Designing a nanobody against a bacterial stress-response barrel protein

The target is a bacterial stress-response A/B barrel domain-containing protein. The nanobody sits on a site made of helices and their neighboring loops, where charged and hydrophobic side chains lie close together.

Target sequence: MAKPIRHMVIFNLIHQKDSQEELKFLKDGQELLTSIPVVKDFQVLRQISSKNDYNFGFSMIFETSEDYAAYNNHPVHKAFVASRWEKEVTKFLEIDFEDFTEK

Starting nanobody: QVQLVESGGGMVQPGGSLRLSCAASGFKFDDSTMSWVRRAPGKGPEWVSVILSDGSFTSYADSVEGRFTISRDNAKNTLYLQMNSLKPEDTALYYCARNSLLNSGRNNHYWGQGTQVTVSS

The predicted pose of the binder on its target:
């Protein structure tokens, strides 16, 4: 019954394109967020579409909504948001999906 | 081939201090995010703290923040946990963990055997 959740954020950074600060944010995000046990299939993504202006993405899977809630409440996630995300991300969209099934 | 060996546990009275060490081998320690995890009697694993591969970021469970300090020495391939103001509820088997960074989507978690910390009056 529980469906996996595909959680994505697409975002821009305050850092100059191709700077060391830009690379470090992406690497640190990957390292920290994948240290949270419920995070599955984590991906760091670069935008290739000309139809929007978000440059990067993080993508991950949670097996259940309880796992997603545990992620949101995890001290590592909260600390990353407060100390890095809120300071370095200039805009973002959260995009959460589950597999489509007819009812 | 990956080995994580914890040490430094023992028995202390409430308010005491201990420093745990974890010797790592068989992987690029300076490229790995490291964590401490503990298991109290009759309970499942509880995440305690994490440190980035370069040491630039640390985070702690609410129950230990302000009392415990995680650190690493990448030249010695060693992870540390300084535990101050210890409480009886800190009694647990403490594990050093290399968790999932290079194995996202795979269940290849590496743990040591743990070191016992007992806080009792």
């Amino acid at each position: 019954m529980a469906k996996p959740i595909r959680h994505m954020v697409i975002f821009n950074l305050i850092h100059q394109k191709d700077s060391q600060e830009e690379l470090k944010f992406l690497k640190d995000g990957q390292e920290l967020l994948t240290s949270i046990p419920v995070v599955k299939d984590f991906q760091v993504l670069r935008q290739i579409s000309s139809k929007n202006d978000y440059n990067f993405g993080f993508s991950m899977i949670f097996e259940t909504s309880e796992d997603y809630a545990a992620y949101n409440n995890h001290p590592v996630h909260k600390a990353f948001v407060a100390s890095r995300w809120e300071k370095e991300v200039t805009k973002f969209l959260e995009i959460d999906f589950e597999d489509f099934t007819e009812k | 081939q990956v080995q994580l060996v914890e040490s430094g546990g023992g028995m202390v009275q409430p308010g005491g201090s201990l420093r745990l060490s974890c010797a790592a081998s068989g992987f690029k320690f300076d490229d790995s995010t490291m964590s401490w995890v503990r298991r109290a009697p009759g309970k499942g694993p509880e995440w305690v703290s994490v440190i980035l591969s370069d040491g630039s970021f640390t985070s702690y469970a609410d129950s230990v923040e302000g009392r415990f300090t995680i650190s690493r020495d990448n030249a010695k391939n060693t992870l540390y946990l300084q535990m101050n103001s210890l409480k009886p509820e800190d009694t647990a088997l403490y594990y050093c963990a290399r968790n999932s960074l290079l194995n996202s989507g795979r269940n290849n978690h590496y743990w040591g055997q743990g070191t016992q910390v007992t806080v009792s009056s």

Every structure and outcome here is computed, and none has been confirmed by experiment. Numbering runs sequentially along each chain rather than by an antibody scheme, and all mutations are in the binder.

At the start, the binder's CDR2 loop lies across target K24, D28, E31, L32, V76, A79 and F80, with framework W47 alongside. CDR1 reaches target E31, and CDR3 meets Q30 and T34.

What is the net effect on binding when the starting design is altered to give L52D/F57M/L101I?

Prediction: A large net loss. Binder L52 originally rests on target D28, E31 and L32, F57 on L32, A79 and F80, and L101 on Q30. The variant cannot be placed reliably. Aspartate may be repelled by the two target acids, though no mutation is isolated.

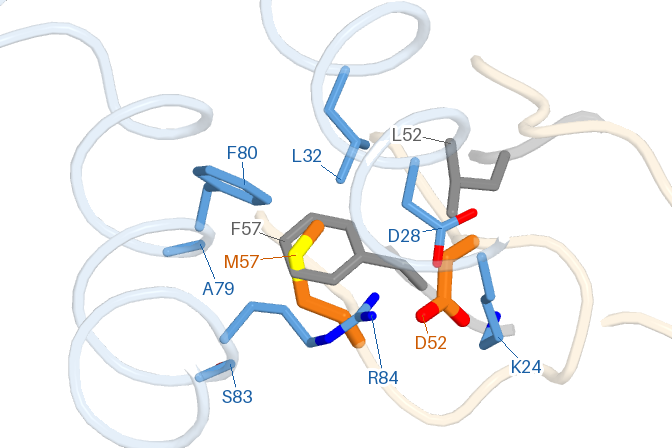
L52D and F57M near target D28, L32 and F80, with old side chains gray, new ones orange and target residues blue. Each close-up shows one of several predicted models, with close polar atoms joined by dashes; a bond that most other predictions lack is treated as absent in the text.

Would you expect T33L/N107K/H109W to help this binder engage the target?

Prediction: Yes, it should help, and all three are kept. L33 trades a hydrogen bond to target E31 for packing against E31, L32 and S35. Where N107 only grazed the target, K107 hydrogen-bonds to the backbone of T34, I36, P37 and V39, whose carbonyls should suit its positive charge. W109 adds contact with target S35.

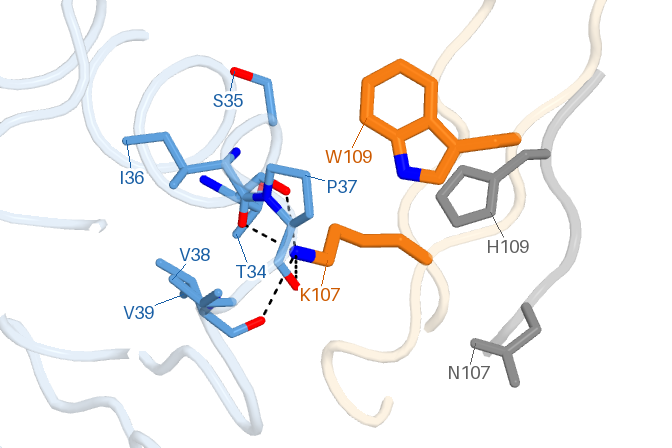
N107K and H109W beside target T34 to V39, with the old binder overlaid on the new pose.

Is binding diminished when N99L is added?

Prediction: No; it is greatly enhanced, and L99 is carried forward. The asparagine only brushed target T34 and S35, whereas leucine settles against S35. Better filling of this space apparently outweighs binder K107 losing contact with target P37.

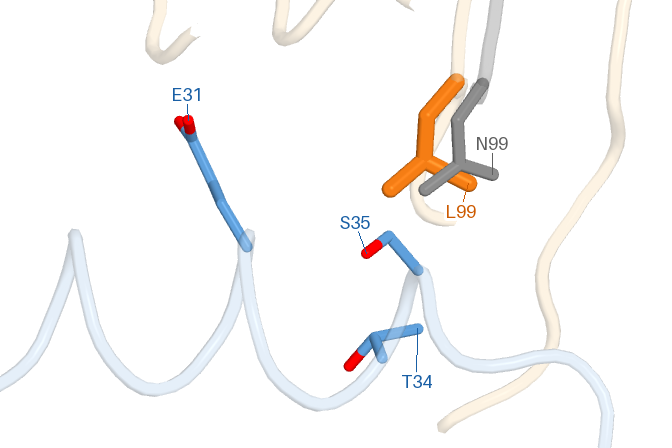
N99L near target E31, T34 and S35.

What is the net effect of L33R/L52I/S53R/F57Y on the best design so far?

Prediction: A large loss in binding, with no dependable pose. Binder L33, L52 and F57 all touched target L32, and S53 hydrogen-bonded to target K27. Two bulky arginines may crowd this patch.

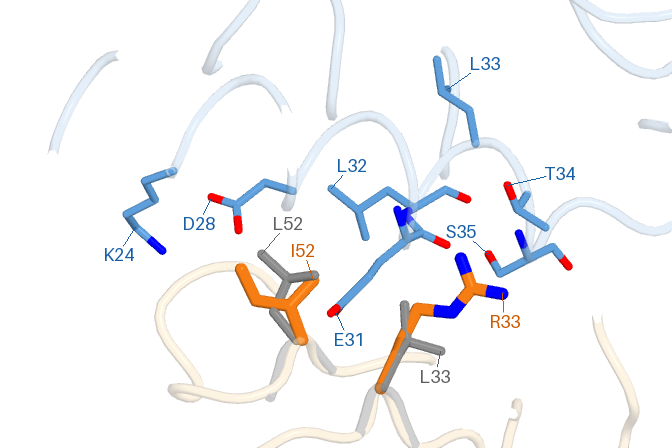
L33R and L52I near target D28, E31 and L32, overlaid on the earlier pose.

Should S104G help the binder engage?

Prediction: No, engagement seems unaffected, so serine stays. Either residue only skims target D41, suggesting that the hydroxyl contributes little.

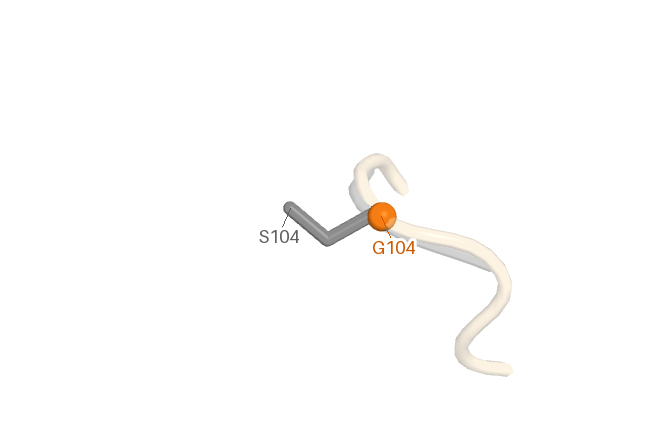
S104G, with no target residue near enough to draw.

Is binding diminished in the L33N/L52V/D54L/L99I variant?

Prediction: Yes, severely, and its placement is uncertain. Three leucines that covered target D28, E31, L32 and S35 change polarity or shape, and L54 cannot keep the salt bridge to target K24. Any of these could matter.

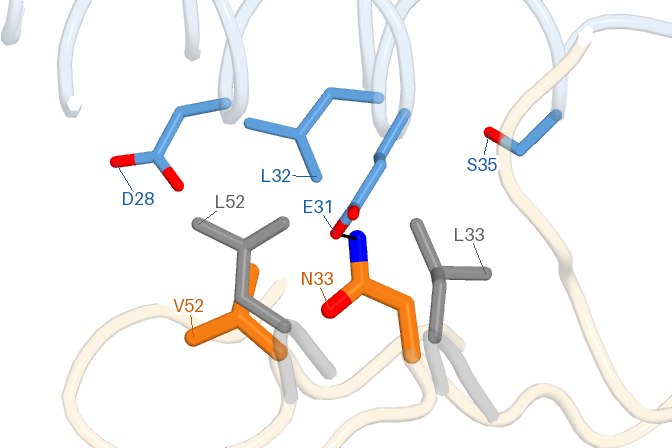
L33N and L52V near target D28, E31, L32 and S35.

What does D31N/F57D/L99D/L101Y do to binding overall?

Prediction: A large net loss, with no trustworthy pose. Binder D31 paired with target K27, while L101 lay against Q30 and T34. The new aspartates replace side chains that covered target L32, A79, F80 and S35, where burying charge is probably costly.

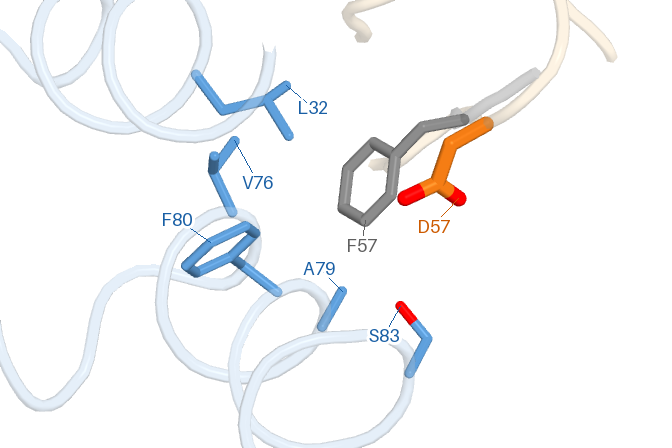
F57D near target L32, A79 and F80, overlaid on the earlier pose.

Would you expect L52M/S104I/K107T to aid engagement?

Prediction: No, it should hinder engagement badly. No reliable pose emerges. Threonine is probably too short to reproduce lysine's bonds to target T34, I36 and V39, although the changes at binder 52, against target L32, and 104, near D41, may contribute.

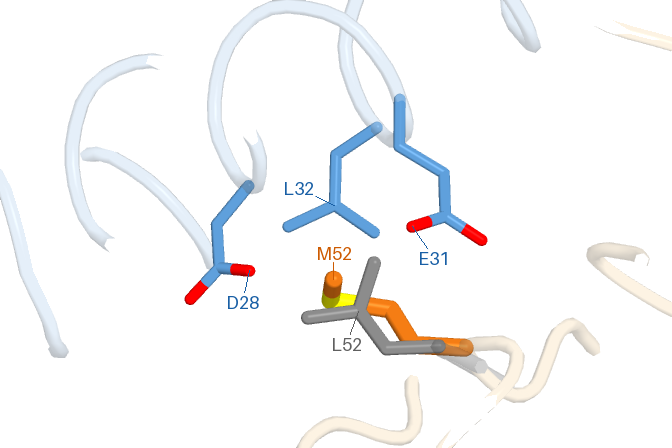
L52M beside target D28, E31 and L32.

Is binding diminished in the L101I/K107N/N108T/W109F variant?

Prediction: Yes, diminished. I101 gains contact with target E31, F109 still meets S35, and position 108 remains unengaged. The likeliest cost is the shorter N107, which keeps the backbone bond to target T34 but loses those to I36 and V39.

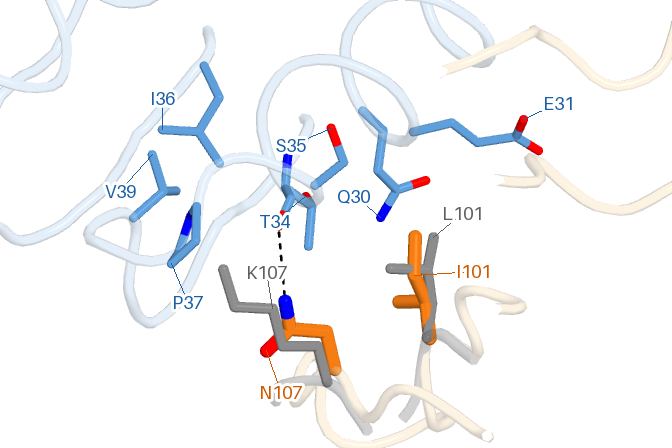
K107N and L101I near target Q30, E31, T34, I36 and V39.

What is the net effect of N108S?

Prediction: Essentially none, and N108 stays. Neither side chain makes lasting contact with the target.

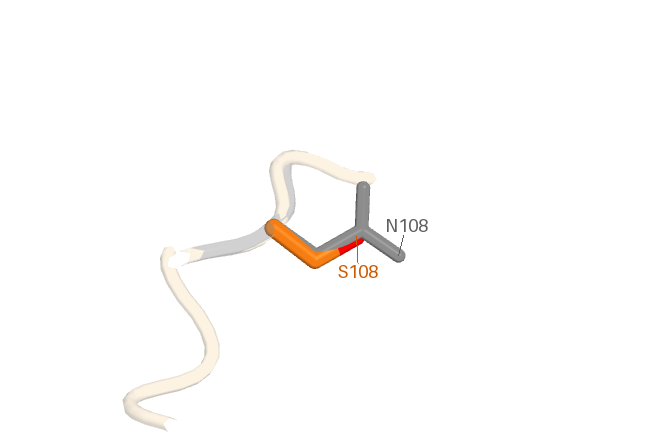
N108S, with no target residue near enough to draw.

Should V50N/L101Q/W109Y help this binder engage the target?

Prediction: No, it should hinder engagement greatly. N50 turns a marginal contact into a hydrogen bond with target S35, but Q101 loses target Q30, Y109 leaves S35, and binder S59 loses its bond to target P75. One new polar contact seems insufficient compensation.

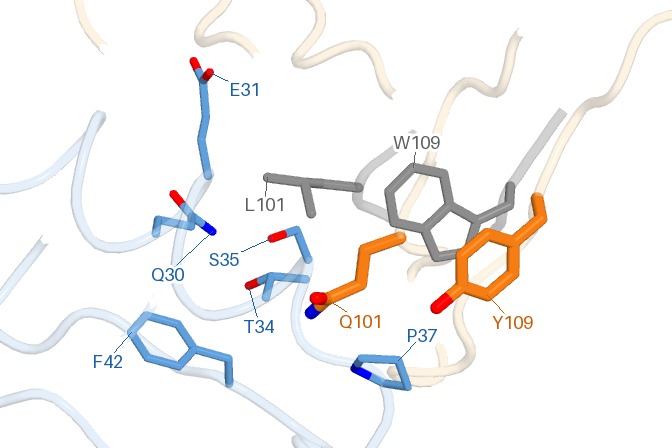
L101Q and W109Y near target Q30, T34, S35 and P37.

Does S32Y/S100T/L101I/S104G diminish binding?

Prediction: No; it is enhanced, making this the best design so far. I101 adds target E31 to leucine's contacts with Q30 and T34, while the other three positions have little or no contact before or after. Binder D31 loses both its salt bridge to target K27 and its unfavorable proximity to E31. The extra packing may help, but no single mutation can be credited.

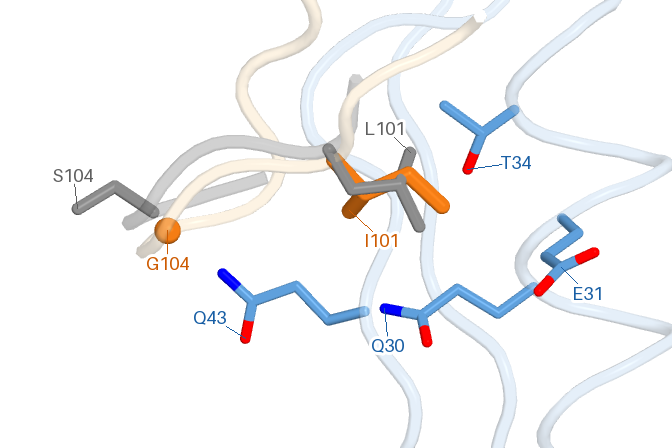
L101I and S104G with target Q30, E31, T34 and Q43.

What is the net effect on binding of I101Q/K107E/W109N?

Prediction: A large loss. Q101 retains only target T34, E107 and N109 make no steady contact, and binder L99 comes away from target T34 and S35. Glutamate cannot donate lysine's hydrogen bonds, which may help explain why CDR3 loosens.

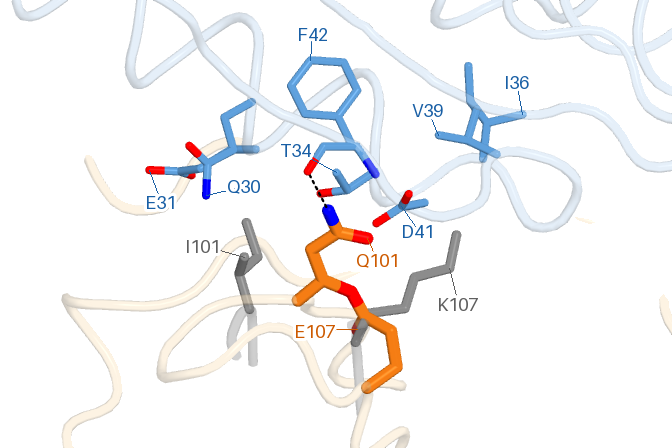
I101Q and K107E near target Q30, E31, T34, I36 and V39.

Would you expect I101V to help?

Prediction: No, engagement seems unaffected, and isoleucine stays. Valine holds target Q30 and T34, although both it and binder L52 lose contact with target E31. That E31 packing therefore looks dispensable.

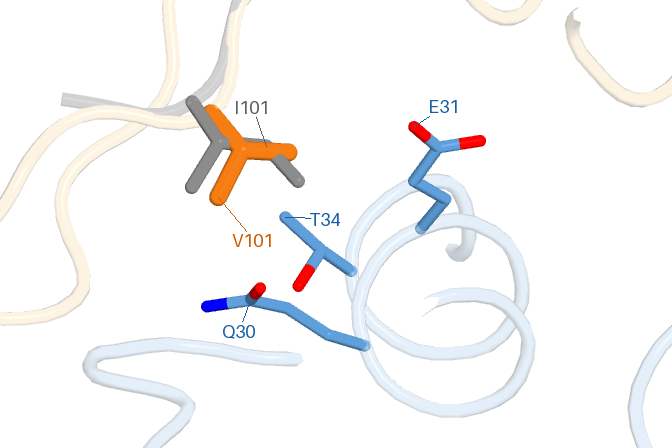
I101V beside target Q30, E31 and T34.

Is binding diminished in the L33I/D54Q/F57W/S59W variant?

Prediction: Yes, sharply, leaving no credible pose. The mutations remove the charge paired with target K24 and the serine bonded to P75, and reshape two side chains touching L32. Two tryptophans may be too bulky here.

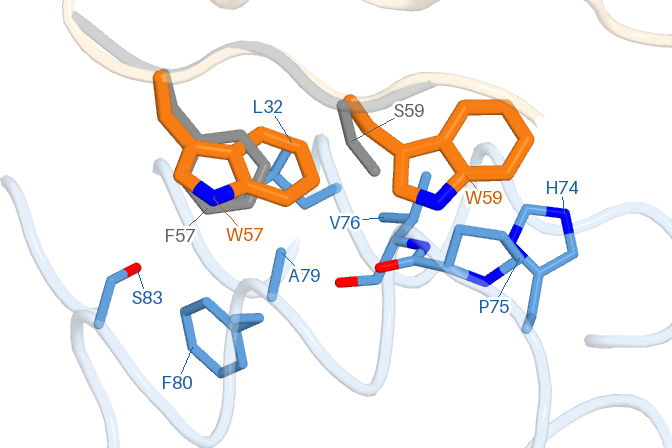
F57W and S59W near target L32, P75, V76 and F80, overlaid on the earlier pose.

What does I101P do to binding overall?

Prediction: A large net loss. Isoleucine's packing on target Q30, E31 and T34 dwindles to a glancing contact with Q30, and binder S53 loses its hydrogen bond to target K27. Proline's constrained backbone may distort CDR3.

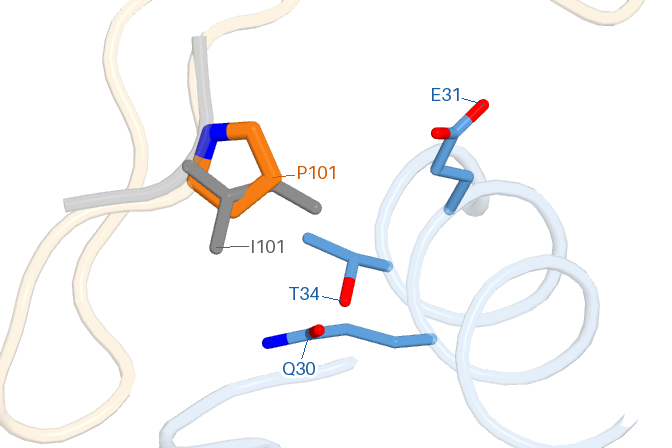
I101P beside target Q30, E31 and T34.

Should I101T help the binder engage?

Prediction: No, it should hinder engagement greatly. Threonine merely grazes target T34, and binder W109 loses target S35. Since similarly shaped valine is tolerated, the polar hydroxyl is a likelier cause than size.

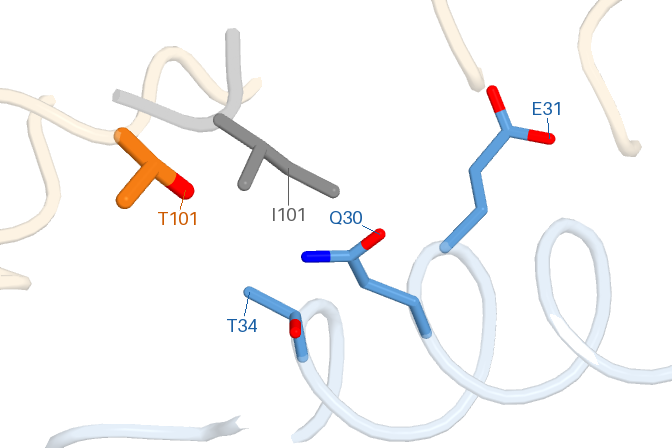
I101T beside target Q30, E31 and T34.

Is binding diminished in the K107M variant?

Prediction: Yes, greatly. Methionine lies against target T34 and P37 but forms none of the backbone bonds to T34, I36 and V39. Its length is similar to lysine's, so the charged amino group appears to be what matters.

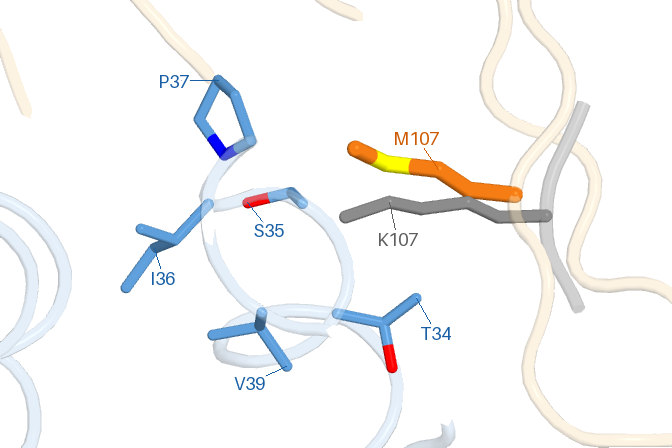
K107M beside target T34, S35, I36, P37 and V39.

The best design overall is S32Y/T33L/N99L/S100T/L101I/S104G/N107K/H109W. It has a confidently modelled interface and is predicted to bind far better than the starting nanobody.

Final sequence: QVQLVESGGGMVQPGGSLRLSCAASGFKFDDYLMSWVRRAPGKGPEWVSVILSDGSFTSYADSVEGRFTISRDNAKNTLYLQMNSLKPEDTALYYCARLTILNGGRKNWYWGQGTQVTVSS

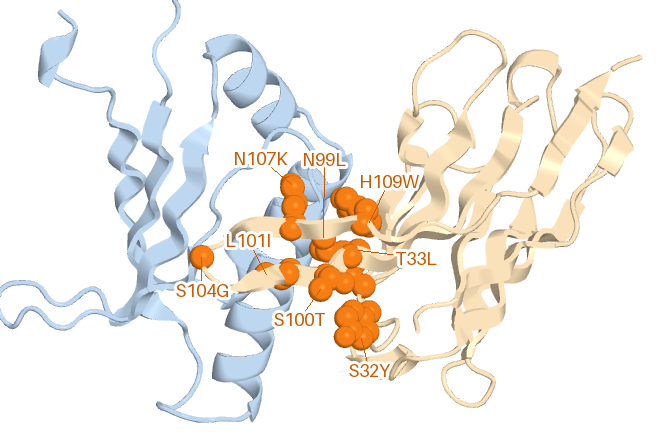
The final complex, with the target pale blue, the binder pale orange and mutated side chains as orange spheres.

What does this target want from a binder? The predictions most clearly favor three CDR3 residues: leucine at 99 against target T34 and S35, a nonpolar side chain such as isoleucine or valine at 101 against Q30 and T34, and lysine at 107 to bond with the backbone of T34, I36 and V39. Binder positions 104 and 108 tolerate the small changes tried alone.

The favored designs also keep binder L33, L52 and F57 around target L32, W109 on S35, and W47 and S59 on P75 and V76. Binder S53, D54 and S56 supply polar partners for target K27 and K24. None of these is varied alone, so their individual importance is less certain. The predictions argue against proline or threonine at 101, against removing the lysine at 107, and, more tentatively, against adding charge or bulk around target L32.